# Minibinder substitutions against a Bacillaceae DUF4829 domain-containing protein

The target was a DUF4829 domain-containing protein from Bacillaceae.

Target sequence: MGGLRVGEPKQAVEFWILGVNNRSGAIQYTMLSPSLQEKTRSKFEETRWITGQSSPSVNNFRLTNEEKLNESKRRYTVKYDVESSTQNLVSGQKIIIVEKNLEPFKENWFISSITTKYNEWEAFTPAETVLK

Starting binder: MEKEAWKGADKDLKILSKAYGLDPNKIRKAFLEVLKRAGYDKNKLDEGFRKEAKRAILEIGKEKGLSRKEISLLFKVLRVFLASMQSAYRRANQ

Predicted structure:
Amino acid sequence: MGGLRVGEPKQAVEFWILGVNNRSGAIQYTMLSPSLQEKTRSKFEETRWITGQSSPSVNNFRLTNEEKLNESKRRYTVKYDVESSTQNLVSGQKIIIVEKNLEPFKENWFISSITTKYNEWEAFTPAETVLK
Amino acid sequence: MEKEAWKGADKDLKILSKAYGLDPNKIRKAFLEVLKRAGYDKNKLDEGFRKEAKRAILEIGKEKGLSRKEISLLFKVLRVFLASMQSAYRRANQ
């Protein structure tokens, strides 16, 4: 985790994961695009900015794929392990889209969407949407 | 209200500093200096303050010879701080 650099697109995903693991809504929120921030701010406030994985147990977050969609847009696959009360481990994944902010400030990559597949209970933060 | 926001911001400062491999005490000291130079007023956290705080980060970074990582961390700390302070303000007014 040390040595994070400004301007690298995967850093947005790494900080988001850091926020999830430490249950810091503020860290998660600051990595989101302005549009996504506006859409989700009230949900972060409802949690009193303490939100992220706590139950079921989720660990072992890893970026398993990076795809360049174009010069300003990246797609990341993040996998993780979920321990259910009736099973030992089940793998889950999220698809995170990171887009470049073309404004002149140096911090210029932000998360524009976070998609969790299938199960609503795997969406443990306000910024996630669930695909059916 | 403000006390709770500071607790949250300080916790996040420590988390971010650790992720950057940097000393949180150094970062906290620099950040407090940024707030002082930017004219921090809990009742006036508007766009003018945001602009002044960003300018102060760059000025203090140059004056103290802060690394690119340290400057980047200060910008992230500023954003987290503002999110925390706005949340406390909104709860107080509910």
């Amino acid at each position: 985790m040390g040595g994070l650099r400004v301007g690298e697109p995967k850093q947005a995903v790494e900080f988001w994961i850091l926020g999830v693991n430490n249950r810091s809504g503020a860290i998660q929120y600051t990595m989101l695009s302005p549009s996504l921030q506006e859409k989700t701010r009230s949900k972060f406030e409802e949690t009193r900015w303490i939100t992220g994985q706590s139950s079921p147990s989720v660990n072992n977050f890893r970026l398993t794929n990076e795809e360049k969609l174009n010069e300003s847009k990246r797609r990341y696959t993040v996998k993780y392990d979920v321990e259910s009360s009736t099973q030992n481990l089940v793998s889950g994944q999220k698809i995170i889209i990171v887009e470049k902010n073309l404004e002149p400030f140096k911090e210029n990559w932000f998360i524009s969407s976070i998609t969790t597949k299938y199960n609503e209970w795997e969406a443990f933060t306000p910024a996630e949407t669930v695909l059916k | 209200m403000e006390k709770e926001a500071w607790k949250g911001a300080d916790k996040d400062l420590k988390i971010l500093s650790k992720a950057y491999g940097l000393d949180p005490n150094k970062i906290r000291k620099a950040f407090l200096e940024v707030l002082k130079r930017a004219g921090y007023d809990k009742n006036k956290l508007d766009e003018g303050f945001r602009k002044e705080a960003k300018r102060a980060i760059l000025e203090i970074g140059k004056e103290k010879g802060l690394s690119r990582k340290e400057i980047s961390l200060l910008f992230k700390v500023l954003r987290v701080f503002l999110a925390s302070m706005q949340s406390a303000y909104r709860r107080a007014n509910q």

Every structure and binding outcome here was computed, and nothing was measured.

## Val80 to Leu

Changing binder Val80 to Leu, in helix 4, was expected to make little difference, and the starting design remained the running best. Valine lay against target Ala26 and Ile27, whereas the longer leucine met Ile27 and Thr30. Elsewhere, the binder picked up target Phe105 and the Leu32 backbone but lost the salt bridge from its Lys76 to target Glu107, so gains and losses may have cancelled.

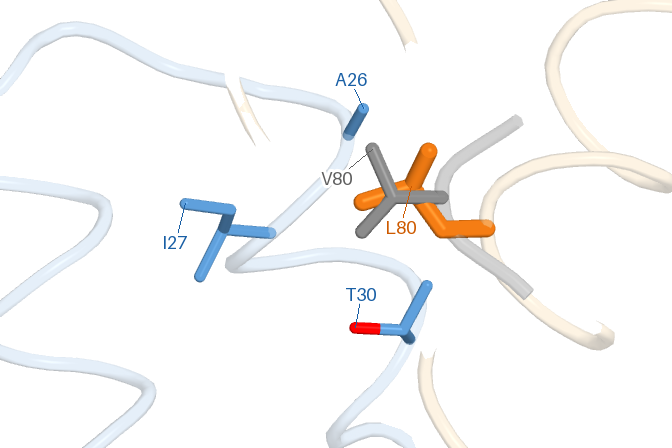
Binder Val80 to Leu, with the old side chain in gray, the new one in orange, and target Ala26, Ile27 and Thr30 in blue. Only one of the repeated predictions is pictured each time, with dashes for its possible hydrogen bonds; the text counts only contacts that most of the models share.

## Ser87 to Ile

Replacing binder Ser87 with Ile was expected to hurt, and the substitution was dropped. This helix 4 serine rested against target Trp49 and hydrogen-bonded to it. Isoleucine has no hydroxyl and needs more room, either of which could matter, but the mutant could not be placed reliably on the target.

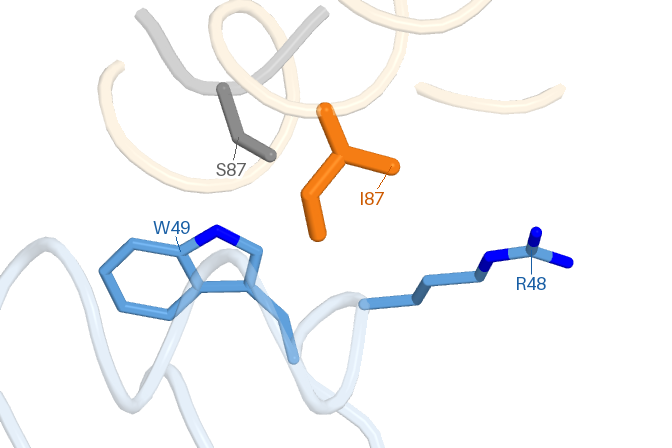
Binder Ser87 to Ile, beside target Arg48 and Trp49.

## Ala83 to Ile

Binder Ala83 to Ile was expected to help greatly, and this mutant became the running best. From helix 4, alanine only grazed target Tyr29 and Trp49. Isoleucine settled against both aromatic residues and target Ala26, which suggests that it filled a hydrophobic space too large for a methyl group. Binder Ala19 also reached target Leu18, while binder Arg79 eased away from target Thr30.

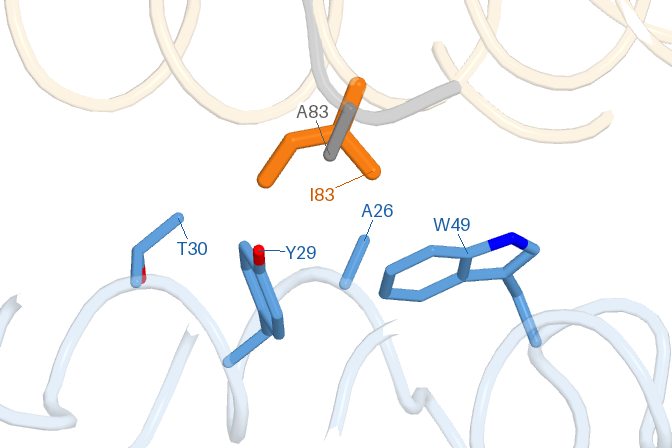
Binder Ala83 to Ile, among target Ala26, Tyr29, Thr30 and Trp49.

## Ile15 to Met

With binder Ile15 changed to Met, the expected harm was large, so isoleucine stayed. Its branched side chain, on helix 1, touched target Leu18, Asn22 and Ile27, while methionine kept only Asn22. The flexible, unbranched chain apparently fitted this largely nonpolar patch less well. Farther away, binder Ser87 lost its hydrogen bond to target Trp49.

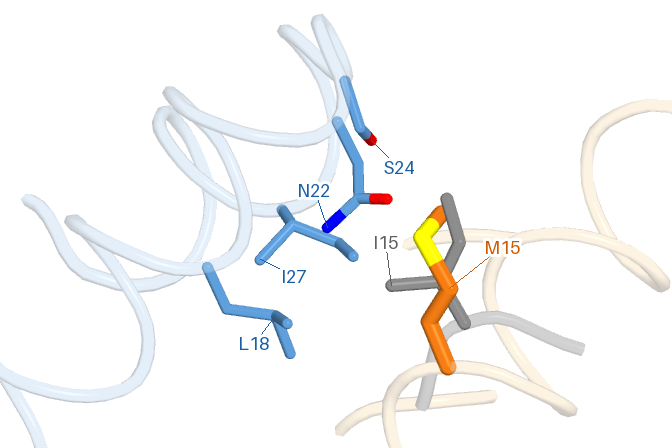
Binder Ile15 to Met, with target Leu18, Asn22, Ser24 and Ile27.

## Arg91 to Tyr

Substituting Tyr for binder Arg91 was expected to hurt badly, and the running best was unchanged. Arginine, near the end of helix 4, lay against target Arg48 although both are positive. Tyrosine removed that pairing of like charges and still touched Arg48, so the contacts did not explain the result.

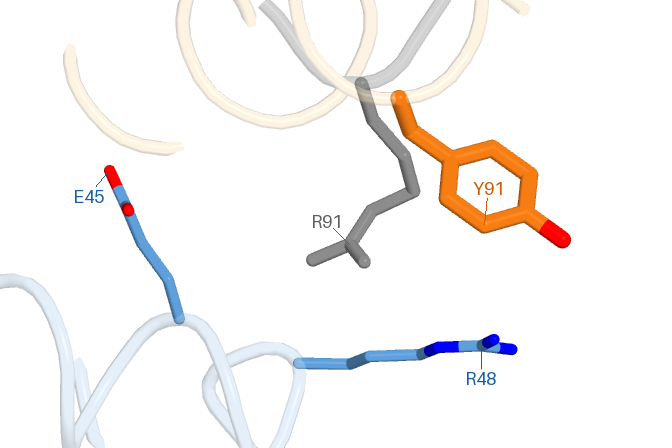
Binder Arg91 to Tyr, near target Glu45 and Arg48.

## Arg68 to Lys, Lys76 to Ile and Ile83 to Ala

Together, binder Arg68 to Lys, Lys76 to Ile and Ile83 to Ala were expected to hurt considerably, and none was kept. Lys68 reached target Met1, where arginine had no stable partner. Ile76 gave up the lysine's contact with target Phe15, and Ala83 held target Trp49 but lost Ala26 and Tyr29. Reopening the space beside binder position 83 probably contributed, though the other substitutions may have added to the cost.

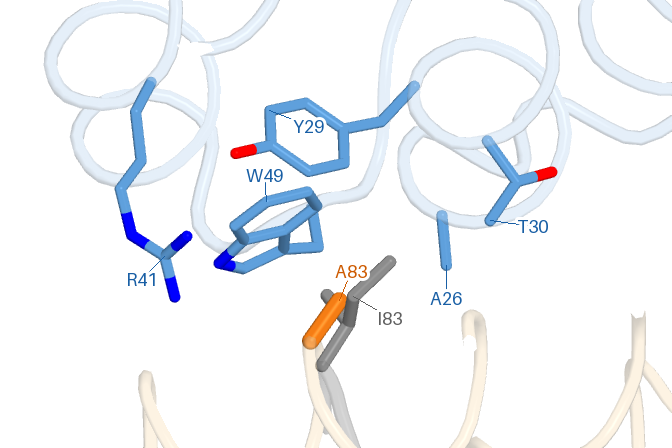
Binder Ile83 to Ala, with target Ala26, Tyr29, Thr30, Arg41 and Trp49.

## Val80 to Leu alongside Ile83

Binder Val80 to Leu, now made in the design carrying Ile83, was expected to hurt severely and was discarded. Leucine kept valine's contacts with target Ala26 and Ile27 and added Thr30, but the binder moved and its Ala19 left target Leu18. Binder positions 80 and 83 lie about a helical turn apart, so a leucine tolerated beside alanine may have been crowded beside isoleucine.

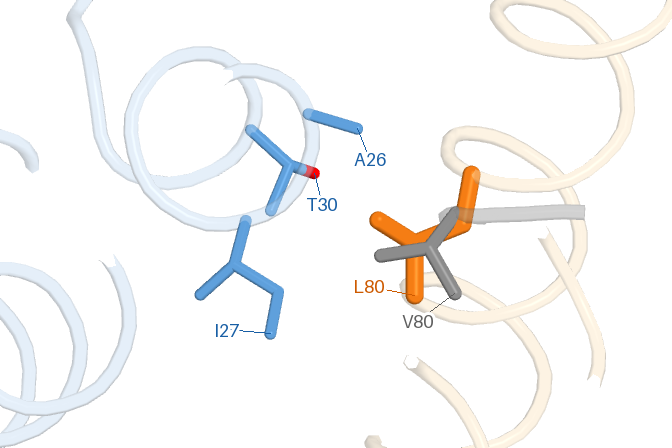
Binder Val80 to Leu, facing target Ala26, Ile27 and Thr30.

## Ser87 to Leu

Leucine in place of binder Ser87 was expected to hurt a great deal, and serine was retained. No dependable binding arrangement emerged for the mutant, so its contacts could not be read. As with isoleucine, the likely difficulty was a bulky nonpolar group where a small hydroxyl had hydrogen-bonded to target Trp49.

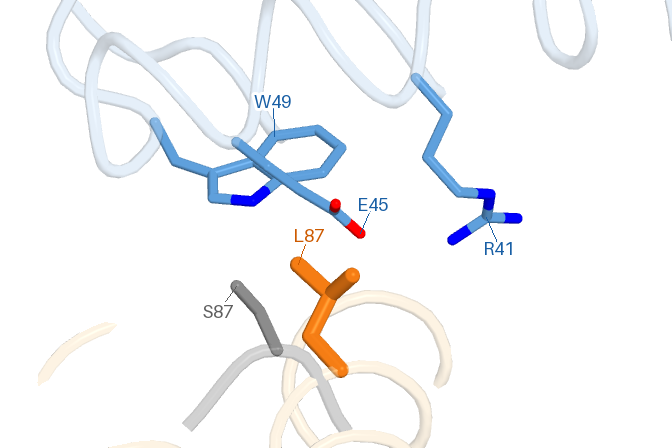
Binder Ser87 to Leu, near target Arg41, Glu45 and Trp49.

## Ile71 to Val, Phe75 to Ala and Arg90 to Lys

Combining binder Ile71 to Val, Phe75 to Ala and Arg90 to Lys was expected to hurt, and the mutant was set aside. The smaller residues at 71 and 75 no longer reached target Leu4, although Ala75 met target Phe105. Lys90 preserved the salt bridge to target Glu45. The binder also shifted, separating its Val80 from target Ile27 and its Ser87 from target Trp49. Reduced nonpolar packing may have mattered, but no substitution was tested alone.

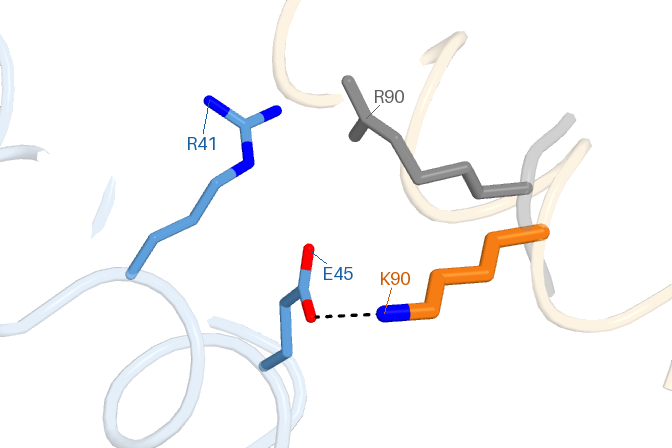
Binder Arg90 to Lys, with target Arg41 and Glu45.

## Ile83 to Trp

Enlarging binder Ile83 to Trp was expected to do substantial harm, and the running best stood. Isoleucine had fitted against target Ala26, Tyr29 and Trp49, whereas the mutant's position on the target was uncertain. The indole ring was probably too large for the space that isoleucine had filled.

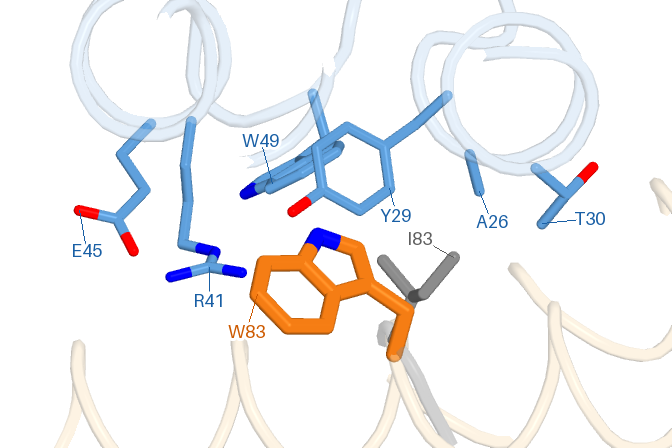
Binder Ile83 to Trp, among target Ala26, Tyr29, Thr30, Arg41, Glu45 and Trp49.

## Lys76 to Asn

The binder substitution Lys76 to Asn was expected to hurt and was not carried forward. Lysine stretched from helix 4 to target Phe15, while asparagine touched target Leu4 instead. Lysine's long hydrocarbon stem can lie against an aromatic ring, and a short polar amide was presumably a poor replacement.

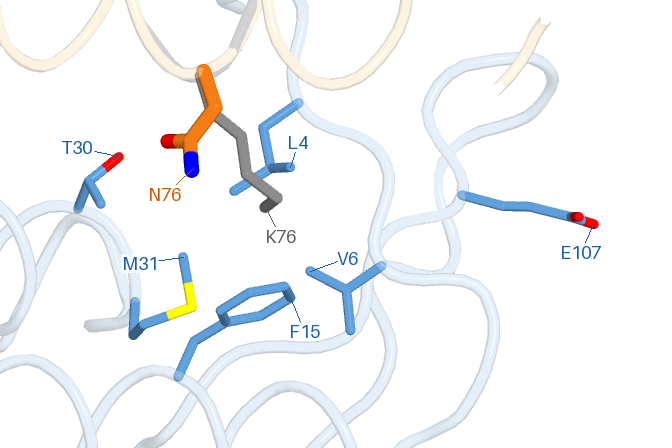
Binder Lys76 to Asn, with target Leu4, Val6, Phe15, Thr30, Met31 and Glu107.

## Asp12 to His

Exchanging binder Asp12 for His, in helix 1, was expected to hurt markedly, so aspartate remained. Both side chains hydrogen-bonded to target Ser24 and touched Ile27. However, the binder sat differently, and its Ser87 came away from target Trp49 altogether. The larger ring or the lost negative charge may have caused that movement, since the local contacts offered no explanation.

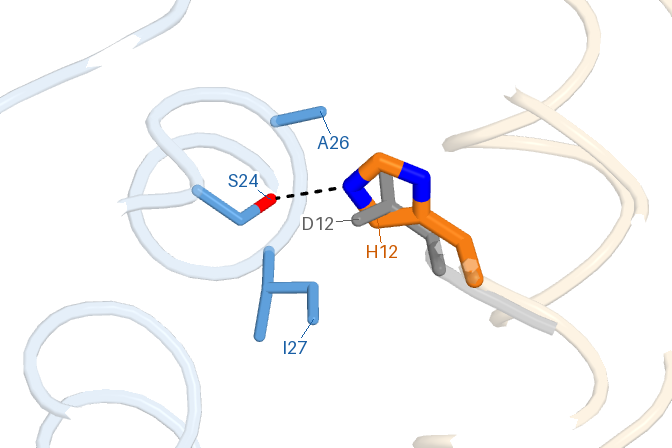
Binder Asp12 to His, beside target Ser24, Ala26 and Ile27.

## Lys11 to Glu, Asp12 to Asn and Leu16 to Val

In helix 1 of the binder, Lys11 to Glu, Asp12 to Asn and Leu16 to Val were jointly expected to hurt, and all were dropped. Glu11 lost a glancing contact with target Asn22. Asn12 still engaged target Ser24 and Ile27, and Val16 still met target Phe15 and Ile27. The hydrogen bond from binder Ser87 to target Trp49 disappeared, but these modest differences did not single out a cause.

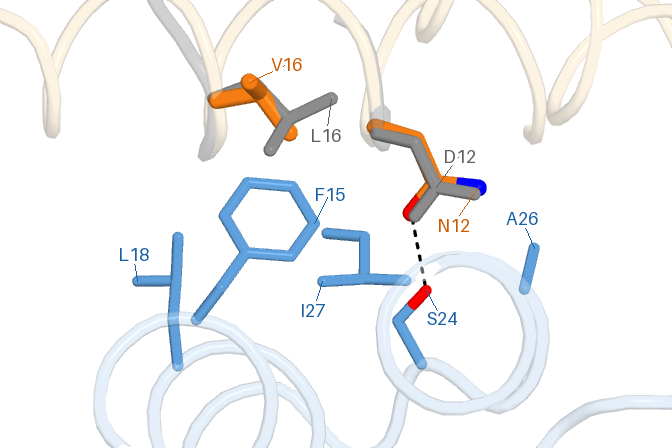
Binder Asp12 to Asn and Leu16 to Val, with target Phe15, Leu18, Ser24, Ala26 and Ile27.

## Lys11 to Ala, Arg79 to Leu and Arg90 to Lys

Binder Lys11 to Ala, Arg79 to Leu and Arg90 to Lys were expected to hurt as a set, leaving the running best in place. Ala11 no longer brushed target Asn22, Leu79 sat more firmly on target Thr30 than arginine had, and Lys90 stayed paired with target Glu45. The binder repositioned, gaining some contacts but losing those of its Ala19 with target Leu18 and its Val80 with target Ile27, along with the hydrogen bond from its Ser87. The losses may have outweighed the gains.

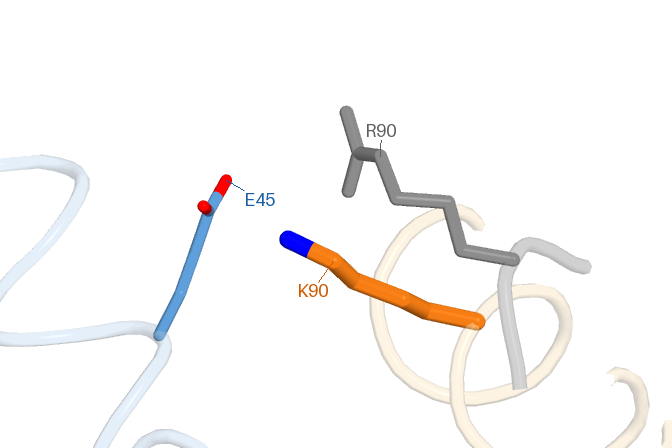
Binder Arg90 to Lys near target Glu45, with the old binder superimposed on the new pose.

## Ser84 to Tyr

Changing binder Ser84 to Tyr was expected to help, and the mutant, which also carried Ile83, became the running best. Serine had made no lasting contact from this helix 4 position. Tyrosine reached target Ala26 and Trp49, probably extending the hydrophobic patch that binder Ile83 already covered.

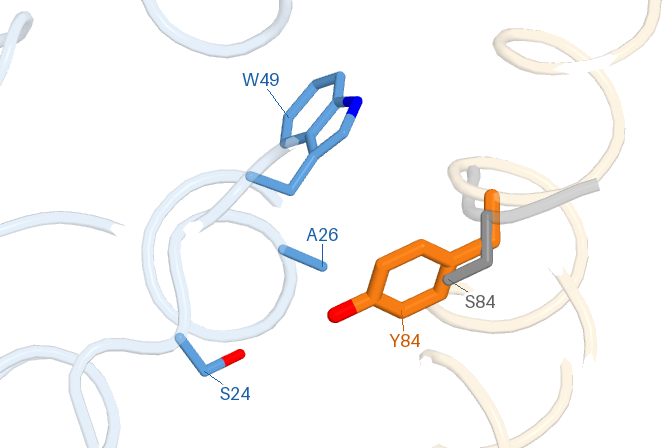
Binder Ser84 to Tyr, with target Ser24, Ala26 and Trp49.

## Arg68 to Glu

Binder Arg68 to Glu was expected neither to help nor to hurt, and the running best kept arginine. Neither side chain engaged the target consistently from this site early in helix 4, which may be why even a charge reversal mattered so little.

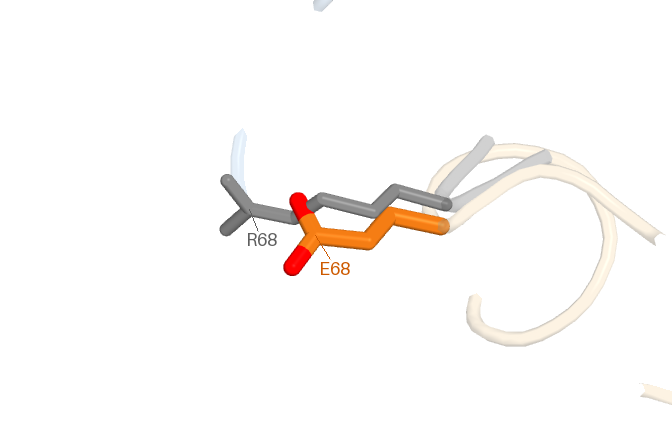
Binder Arg68 to Glu, with no target residue near enough to be drawn.

## Ile15 to Gln, Leu58 to Ile and Arg90 to Gln

For binder Ile15 to Gln, Leu58 to Ile and Arg90 to Gln, little net change was expected, and none was adopted. Gln15 lost target Ile27 but kept Asn22 and, unlike methionine, Leu18. Position 58, in helix 3, had no stable contact either way. Gln90 gave up the salt bridge to target Glu45, but binder Arg91 took it over, possibly compensating. Binder Tyr84's packing and Ser87's hydrogen bond with target Trp49 were also lost, so neither seemed indispensable here.

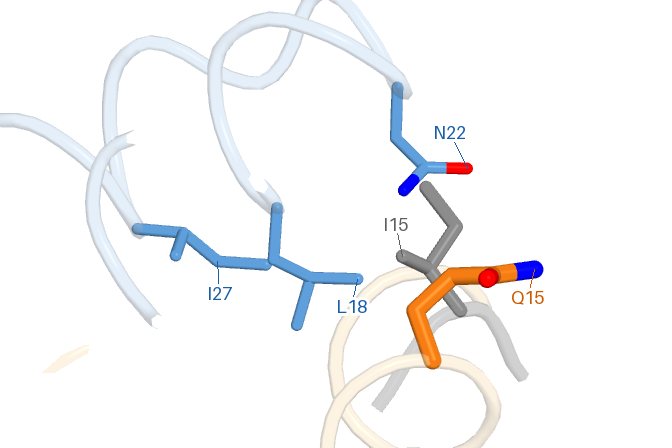
Binder Ile15 to Gln, beside target Leu18, Asn22 and Ile27.

## Met1 to Ser, Arg68 to Glu and Ile83 to Ala

Made together, binder Met1 to Ser, Arg68 to Glu and Ile83 to Ala were expected to help, giving a new running best. Position 1, in a loop, had no regular target partner before or after. Ala83 lost target Ala26 but kept Tyr29 and Trp49. The binder shifted, and its Glu68 now touched target Val6 and formed a salt bridge with target Lys106. Binder Lys54 paired with target Glu103, and binder Lys69 and Ser72 also met target Val6.

Glu68 alone had been neutral, and alanine at 83 had ranked far below isoleucine before Tyr84 was present. Perhaps Tyr84 now supplied the bulk, while the smaller Ala83 let the helix settle where Glu68 could reach a partner. The gain could be credited only to the combination.

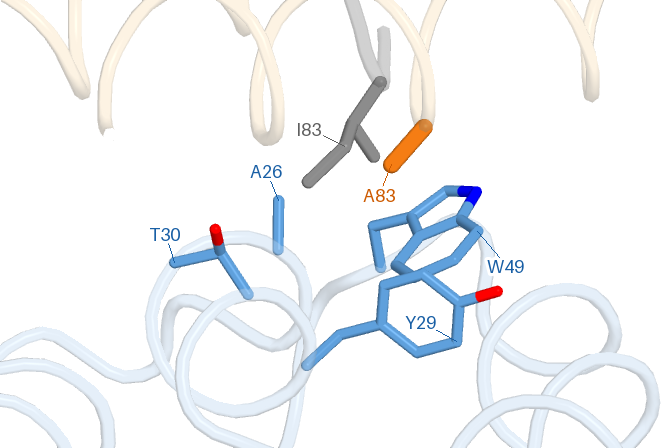
Binder Ile83 to Ala, among target Ala26, Tyr29, Thr30 and Trp49.

## The final design and what the predictions favored

That last mutant was the best overall, with predicted binding far better than the start. It carried Met1 to Ser, Arg68 to Glu and Ser84 to Tyr, and its interface was modelled with confidence.

Final binder: SEKEAWKGADKDLKILSKAYGLDPNKIRKAFLEVLKRAGYDKNKLDEGFRKEAKRAILEIGKEKGLSEKEISLLFKVLRVFLAYMQSAYRRANQ

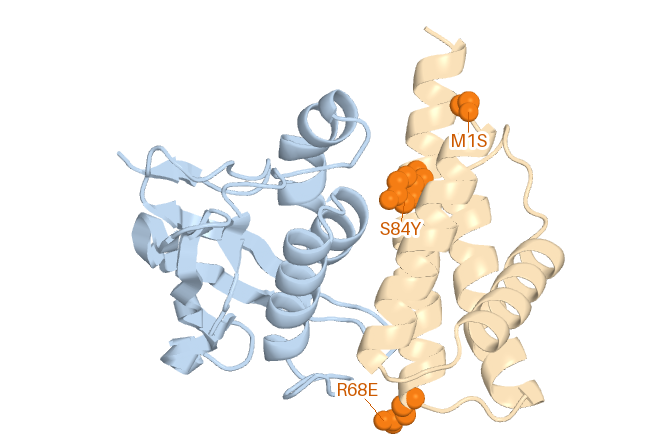
The whole final complex, with the target in pale blue, the binder in pale orange and side chains that differ from the start as orange spheres.

The predictions favored a moderate amount of hydrophobic bulk against target Ala26, Tyr29 and Trp49. Binder Ile83 or Tyr84 could supply it, and the best design paired Tyr84 with Ala83. Nearby, they favored a compact Val80 against target Ile27 and a small, hydrogen-bonding Ser87 beside target Trp49.

On binder helix 1, the preferred arrangement had Asp12 bonded to target Ser24, with Ile15, Leu16 and Tyr20 covering the nonpolar surface of target Phe15, Leu18 and Ile27. Complementary charges completed the modelled interface: binder Lys76 and Arg79 with target Glu107, binder Arg90 with target Glu45, binder Lys54 with target Glu103, and binder Glu68 with target Lys106.

The predictions argued against giving the binder Trp at 83, Ile or Leu at 87, Leu at 80 beside Ile83, Met at 15, His at 12, Asn at 76 or Tyr at 91. They favored choosing side-chain sizes at binder positions 80, 83 and 84 together, since the best size at one appeared to depend on its neighbours.